# Reading a nanobody interface on a DUF6527 protein

The surface this nanobody covers is a patch of strands and adjoining loops, where aromatic and aliphatic side chains mix with polar and charged ones. It belongs to a DUF6527 family protein from Bacteroidota, and the sequence shown may be a single domain. Every structure and binding outcome here comes from a structure prediction model, and none from an assay.

Target: MMKFKHVFMTEIPQDPEQGILYVSIQYKVVVHLCACGCKNKVVTRLSPKDWELTFDGNGITLYPSIGNWNFKCQSHYWVKNNSIIDINDKPKVEKRKKKNFFSFFKLF

Starting nanobody: EVQLVESGGGLVQAGGSLRLSCAASGSISSIEESGWYRQAPGKQRVVVASITSKGIIEYSNSVKGRFTISRDNAKNTVYLQMNSLKPEDTAVYYCWLLTDNDALYWGQGTQVTVSS

Folding the sequences together gives this model.
Amino acid sequence: MMKFKHVFMTEIPQDPEQGILYVSIQYKVVVHLCACGCKNKVVTRLSPKDWELTFDGNGITLYPSIGNWNFKCQSHYWVKNNSIIDINDKPKVEKRKKKNFFSFFKLF
Amino acid sequence: EVQLVESGGGLVQAGGSLRLSCAASGSISSIEESGWYRQAPGKQRVVVASITSKGIIEYSNSVKGRFTISRDNAKNTVYLQMNSLKPEDTAVYYCWLLTDNDALYWGQGTQVTVSS
């Protein structure tokens, strides 16, 4: 699971750094480099018709998801409290808690 | 354990219609977003349509005007009505959903074959 940093600023760099959500309240945008690593610039406009930004003092959430259908990577993800929830990634349903369950019983 | 069950695929002639359904087999948290992807042989999986809990809908350009996504919240089911089907719509269609507690589920896929 990938987590970005965020910075609030007025002037967003022309050459943004991977892994940072650049938030400009004045220009009503959030800018980042695509979470897949292709380095394409993603601009999410903040408006009642586009994206809604929520900041809870700790992290940035954008509603709705971001679909980069015009990029070769076809990335599709949510930004929730600075974390990337990747729709195109692997299934998460059934893997990993089995070991913790058995390990718990064996310890005591 | 939640599994997604897709139905409605099959063989159809060009110009025909199919309706795909996708339902969760069990108790899940509220669906925040759901949708359909498709994968033709030898090609990458690409978006078809998506719908959020607030009703925001997106379509790929190749299906706009021909396909309609919808959801039935009472049944935790998402649908894809596919009209005016073309041979290039031939693919395995996968449904997916993301819950409001960030659980992501994918279906096993259903084959759609459009003959000319």
């Amino acid at each position: 699971m990938m987590k970005f940093k965020h910075v609030f600023m007025t002037e967003i760099p022309q050459d943004p750094e991977q892994g940072i959500l650049y938030v400009s309240i004045q220009y009503k945008v959030v800018v980042h480099l695509c979470a897949c690593g292709c380095k394409n610039k993603v601009v999410t406009r903040l408006s009642p018709k586009d994206w809604e930004l929520t900041f809870d003092g700790n992290g940035i959430t954008l509603y709705p998801s971001i679909g980069n259908w015009n990029f070769k990577c076809q990335s599709h993800y949510w930004v929730k409290n600075n974390s990337i929830i990747d729709i195109n990634d692997k299934p998460k349903v059934e893997k990993r808690k089995k070991k913790n369950f058995f390990s718990f019983f064996k310890l005591f | 354990e939640v599994q997604l069950v897709e139905s409605g695929g099959g063989l159809v002639q060009a110009g025909g219609s199919l309706r795909l359904s996708c339902a969760a087999s069990g108790s899940i948290s509220s669906i925040e977003e759901s949708g359909w992807y498709r994968q033709a042989p030898g090609k990458q999986r690409v978006v078809v349509a998506s719908i959020t809990s607030k009703g925001i809908i997106e379509y790929s350009n190749s299906v706009k005007g021909r396909f309609t996504i919808s959801r039935d919240n009472a049944k935790n089911t998402v649908y894809l009505q596919m009209n005016s089907l073309k041979p290039e719509d031939t693919a395995v269609y996968y449904c997916w959903l993301l819950t409001d507690n960030d659980a992501l589920y994918w279906g096993q896929g259903t084959q759609v074959t459009v003959s000319s």

Numbering is sequential along each chain rather than by an antibody scheme. Each design mutates the incumbent, the best nanobody so far, and is compared with it.

## 1. Lys54→Asn

What does a shorter, neutral side chain do at this CDR2 position?

Prediction: The design is less likely to bind, by the model. Lysine forms a salt bridge with the target's Glu52, and both rests on Tyr63 and makes a backbone hydrogen bond with it. Asparagine still touches and hydrogen-bonds to Tyr63, but the salt bridge is gone, a plausible cause.

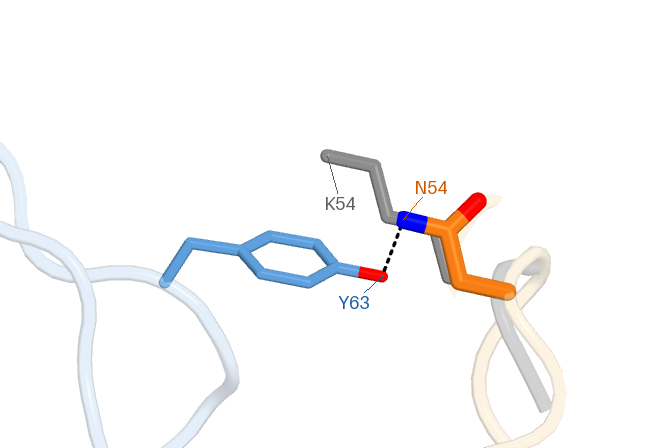
Lys54→Asn beside target Tyr63, with the old binder laid onto the new pose, the old side chain gray, the new one orange and target residues blue. In every panel, a dashed line is a polar contact in that particular model; the text counts only contacts that most of the models share.

## 2. Glu33→Ser

Can a small hydroxyl stand in for this CDR1 carboxylate?

Prediction: The model finds binding far less likely. Glutamate hydrogen-bonds to the target's Ser65, His76 and Trp78 and leans on Trp78. Serine is probably too short to span these partners, though the model settles on no reliable pose to check.

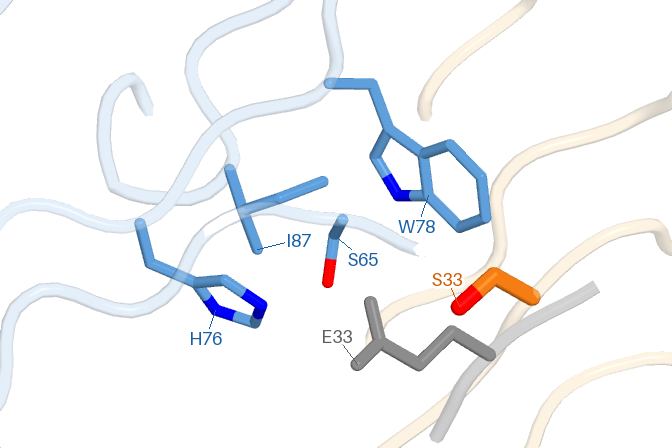
Glu33→Ser with target Ser65, His76, Trp78 and Ile87.

## 3. Glu33→Pro

How does a rigid ring fare in the same place?

Prediction: This design is also much less likely to bind, and its placement is uncertain. Proline's side chain cannot reproduce glutamate's hydrogen bonds, and it may strain CDR1 as well.

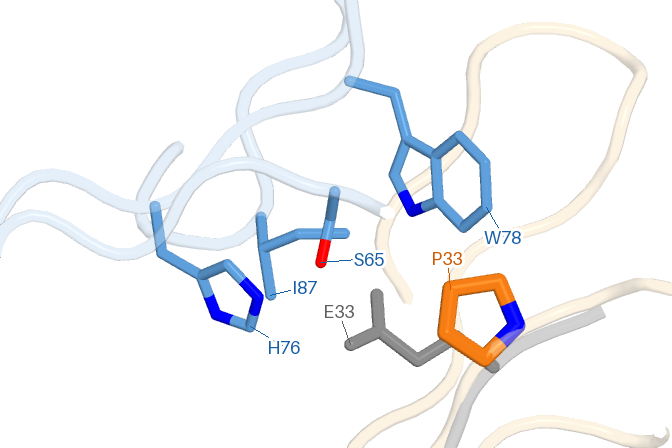
Glu33→Pro, laid onto the earlier pose, with target Ser65, His76, Trp78 and Ile87.

## 4. Leu104→Met

What happens when this CDR3 leucine becomes an unbranched, flexible chain?

Prediction: By the model, binding becomes less likely. Both residues lie against the target's Ile87, so the contacts do not explain the drop.

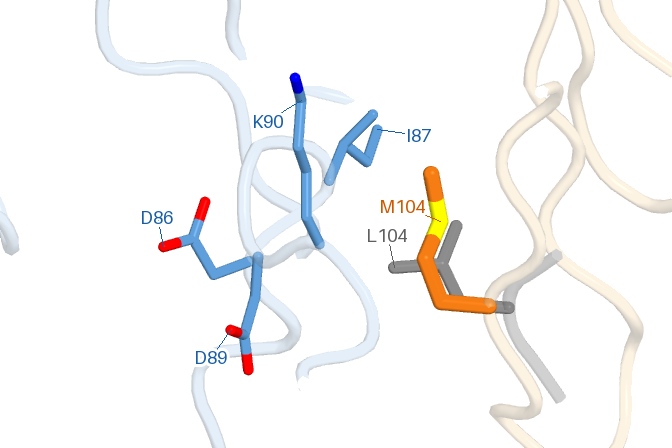
Leu104→Met with target Asp86, Ile87, Asp89 and Lys90.

## 5. Lys54→Arg

Does it matter which positive residue CDR2 presents here?

Prediction: The arginine design is more likely to bind, by the model, and becomes the incumbent. It keeps lysine's salt bridge to the target's Glu52, along with the backbone hydrogen bond and packing at Tyr63. The broad guanidinium group may suit that pair better, but the contacts themselves show no difference.

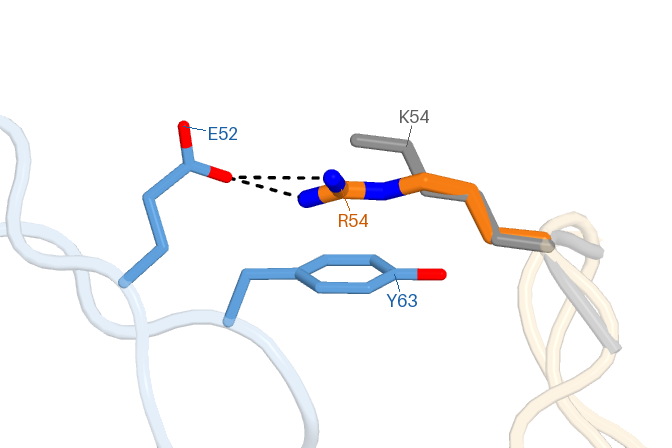
Lys54→Arg with target Glu52 and Tyr63.

## 6. Arg54→Ile

What if position 54 is branched and hydrophobic?

Prediction: The modelled chance of binding falls sharply, and no dependable pose emerges. Isoleucine has no charge to offer the target's Glu52, and branching next to the backbone might also disturb the loop.

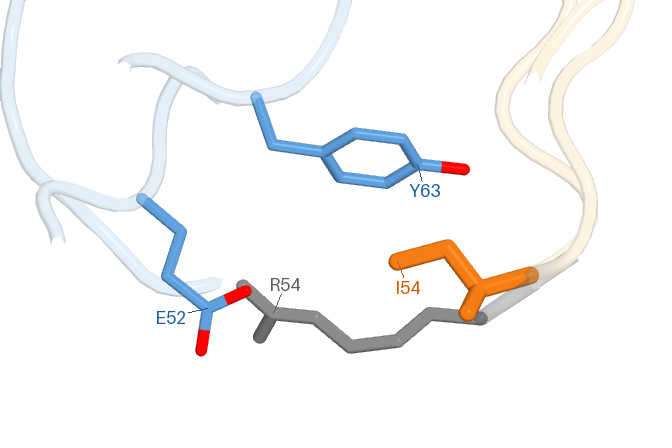
Arg54→Ile with target Glu52 and Tyr63.

## 7. Thr52→Ile

How does a nonpolar side chain compare with this CDR2 threonine?

Prediction: Binding is about as likely as before, by the model, so Thr52 stays. Threonine's hydrogen bond to the target's Tyr63 gives way to nonpolar contact with Tyr63, Pro64 and Trp78, apparently an even trade.

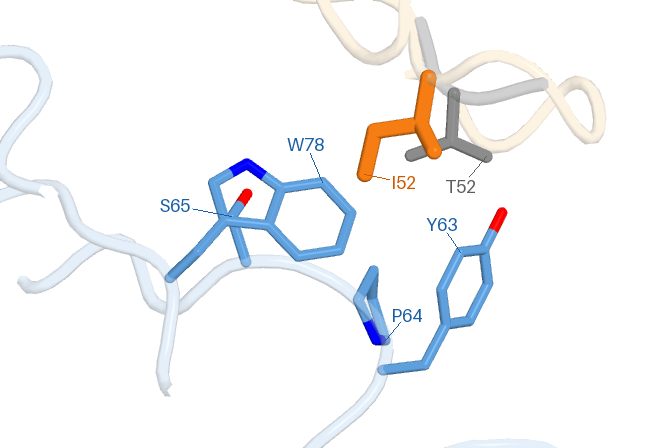
Thr52→Ile with target Tyr63, Pro64, Ser65 and Trp78.

## 8. Arg54→Tyr

Would an aromatic ring suit position 54?

Prediction: The model makes this design far less likely to bind. Tyrosine keeps the backbone hydrogen bond and packing with the target's Tyr63 but drops the Glu52 salt bridge. The binder's Leu98 also leaves target Ile87, suggesting a disturbance beyond CDR2.

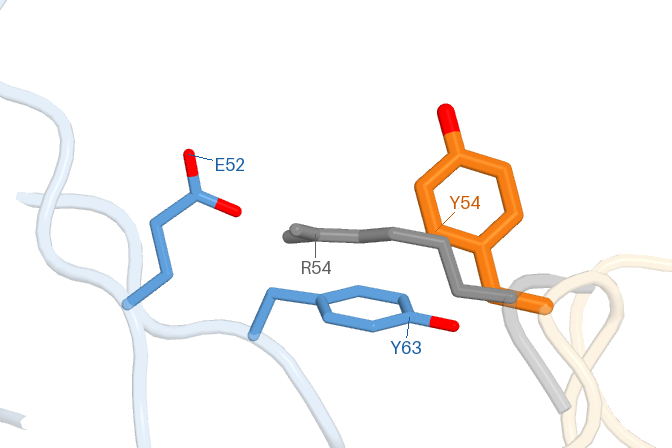
Arg54→Tyr with target Glu52 and Tyr63.

## 9. Arg54→Leu

And leucine, which branches farther from the backbone than isoleucine?

Prediction: Binding is less likely than for the incumbent, by the model. Leucine retains only the packing against the target's Tyr63. Every neutral residue tried here loses ground, which points to the charge pair with Glu52, while the differing penalties suggest that shape matters too.

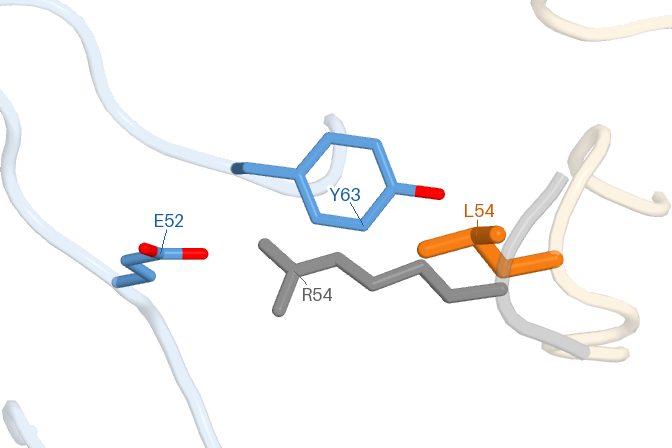
Arg54→Leu with target Glu52 and Tyr63.

## 10. Leu104→Ile

What comes of swapping this CDR3 leucine for its isomer?

Prediction: The model sees roughly the same likelihood of binding, and Leu104 remains. Where leucine sits against the target's Ile87, isoleucine only grazes Ile85, Asp86, Ile87 and Pro91. The binder's Leu98 also loses touch with Ile85, yet this looser fit carries no evident cost.

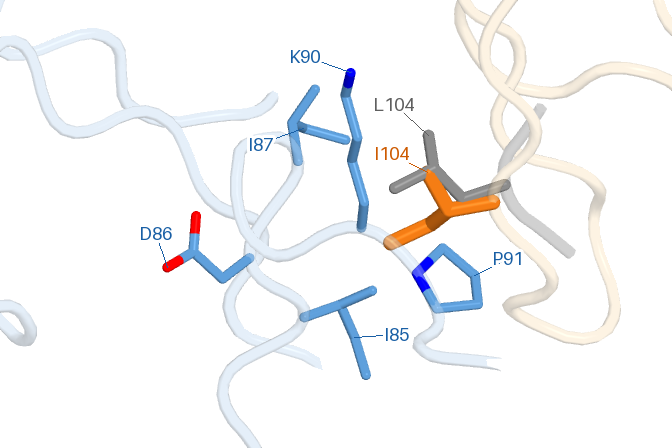
Leu104→Ile with target Ile85, Asp86, Ile87, Lys90 and Pro91.

## 11. Leu104→Tyr

How does a larger, aromatic residue do at position 104?

Prediction: It leaves the nanobody much less likely to bind, by the model. The ring may not fit where leucine meets the target's Ile87, but without a trustworthy pose that remains a guess.

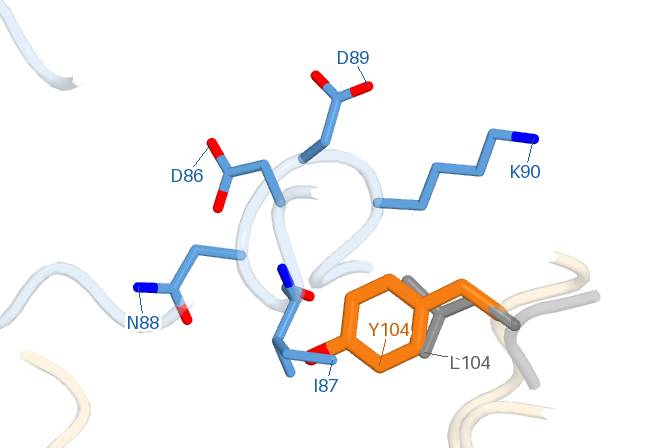
Leu104→Tyr, laid onto the earlier pose, with target Asp86, Ile87, Asn88, Asp89 and Lys90.

## 12. Glu33→Phe

What does a large nonpolar ring do at this CDR1 site?

Prediction: The model rates binding as less likely. Phenylalanine nestles against the target's Tyr63, Pro64, Ser65 and Trp78 but gives up glutamate's hydrogen bonds. The binder's Ser53 gains a hydrogen bond to Tyr63, while its Glu32 gains contact with that ring and loses a salt bridge to target Lys80. The new contacts seem to repay only part of the loss.

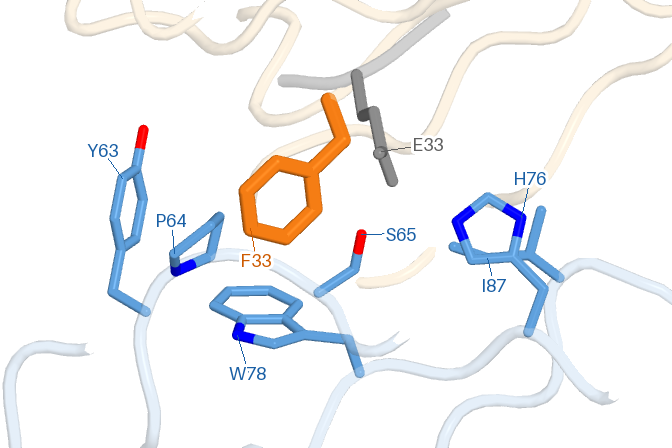
Glu33→Phe with target Tyr63, Pro64, Ser65, His76, Trp78 and Ile87.

## 13. Ile56→Thr

What follows from making this CDR2 residue smaller and more polar?

Prediction: The design is about equally likely to bind, by the model, and is not carried forward. Isoleucine rests on the target's Tyr63 and Pro64, whereas threonine merely brushes them. The binder's Thr52 now leans on Tyr63, perhaps compensating.

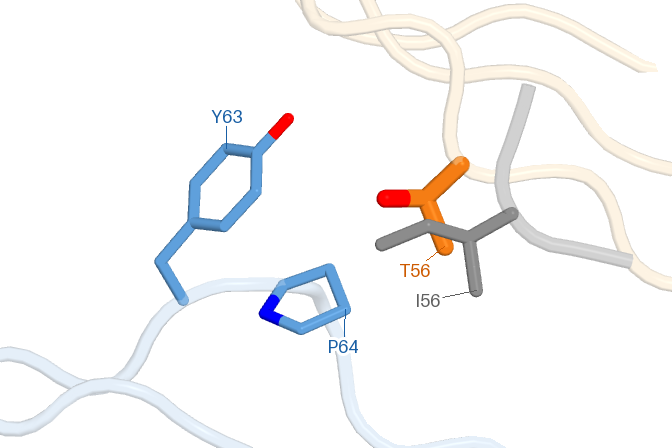
Ile56→Thr with target Tyr63 and Pro64.

## 14. Ser53→Asp

What is the effect of a negative charge next to the binder's Arg54?

Prediction: Binding grows more likely in the model, making this the incumbent. Serine hardly reaches the target's Tyr63, but aspartate hydrogen-bonds to it, and the binder's Thr52 also settles against the ring. A carboxylate is a good acceptor, which may account for the gain.

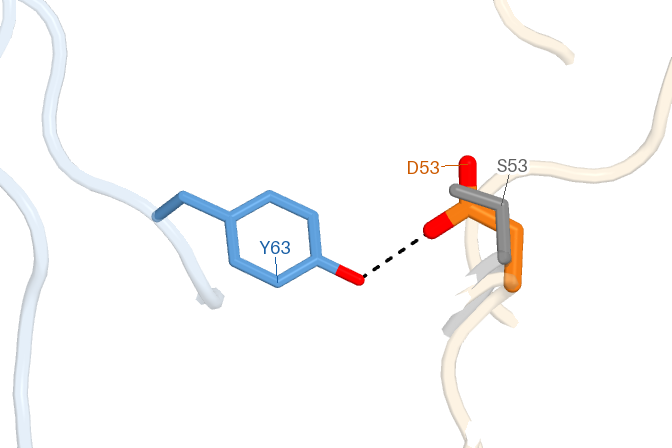
Ser53→Asp with target Tyr63.

## 15. Glu32→Trp

How does a bulky indole compare with this CDR1 acid?

Prediction: The design is far less likely to bind, by the model. Tryptophan keeps contact with the target's Trp78 and lies along Lys80, but cannot form glutamate's salt bridge to that lysine, probably a costly loss. Elsewhere, the binder's Asp100 gains a backbone hydrogen bond with Lys80, and its Ile56 slips off target Tyr63.

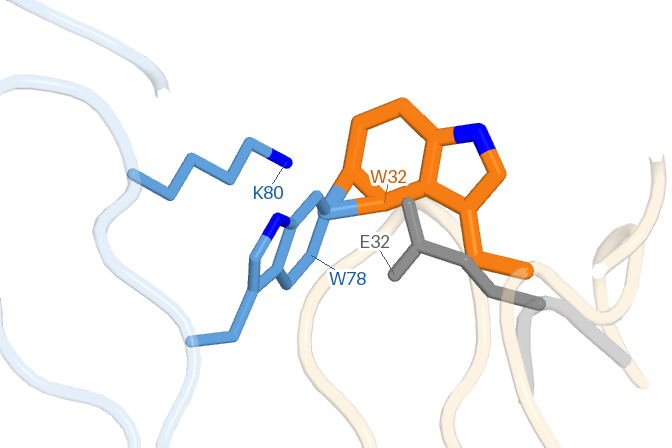
Glu32→Trp with target Trp78 and Lys80.

## 16. Trp96→Gly

What happens when this CDR3 side chain is removed altogether?

Prediction: The model's likelihood of binding drops steeply. Tryptophan fits against the target's His76 and Ile87, while glycine makes no lasting contact and the pose shifts. The binder's Leu98 leaves target Ile85, and its Trp106 loses a hydrogen bond to the Ile87 backbone. The indole appears to brace its neighbours.

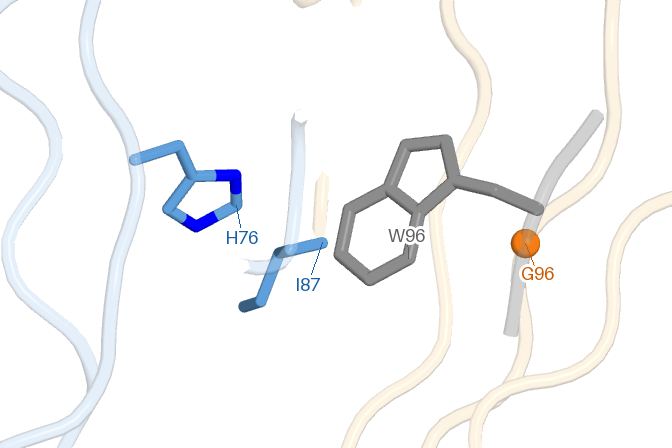
Trp96→Gly with target His76 and Ile87.

## 17. Glu58→Arg

What does reversing this CDR2 charge do?

Prediction: This design is more likely to bind, by the model, and takes over as incumbent. Glutamate hydrogen-bonds to the target's Trp69. Arginine instead lies against that ring and hydrogen-bonds to both the backbone and side chain of Ser65. The binder's Tyr37 picks up a hydrogen bond to Trp69, while its Thr52 no longer leans on target Tyr63. With no salt bridge involved, arginine's reach and hydrogen-bond donors are the likelier explanation.

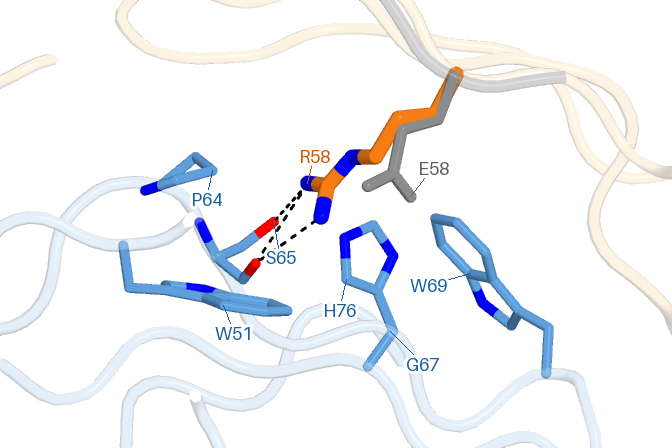
Glu58→Arg with target Trp51, Pro64, Ser65, Gly67, Trp69 and His76.

## What this target wants

The best design carries Ser53→Asp, Lys54→Arg and Glu58→Arg, all in CDR2. By the model, it is far more likely to bind than the starting nanobody, and its interface is predicted with confidence.

Final nanobody: EVQLVESGGGLVQAGGSLRLSCAASGSISSIEESGWYRQAPGKQRVVVASITDRGIIRYSNSVKGRFTISRDNAKNTVYLQMNSLKPEDTAVYYCWLLTDNDALYWGQGTQVTVSS

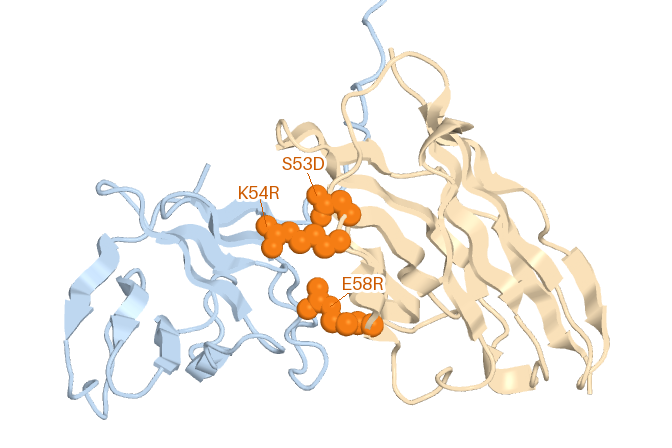
The final complex, with the target pale blue, the binder pale orange and side chains that differ from the start shown as orange spheres.

In CDR1, the predictions favor keeping both glutamates: Glu32 for the target's Lys80, and Glu33 for its Ser65, His76 and Trp78.

In CDR2, they favor Asp53 bonding to the target's Tyr63, a positive residue at 54 (preferably arginine) facing Glu52, and Arg58 spanning Ser65 and Trp69. Binder positions 52 and 56 accept either threonine or isoleucine.

In CDR3, they favor the bulk of Trp96 against the target's His76 and Ile87, and leucine or isoleucine at 104. The binder's Leu98 and Asp102, and framework residues Tyr37, Val47 and Trp106, also contribute contacts but are never mutated here.

The predictions argue against neutral residues at binder position 54, replacing either CDR1 glutamate, methionine or tyrosine at 104, and emptying the space that Trp96 fills.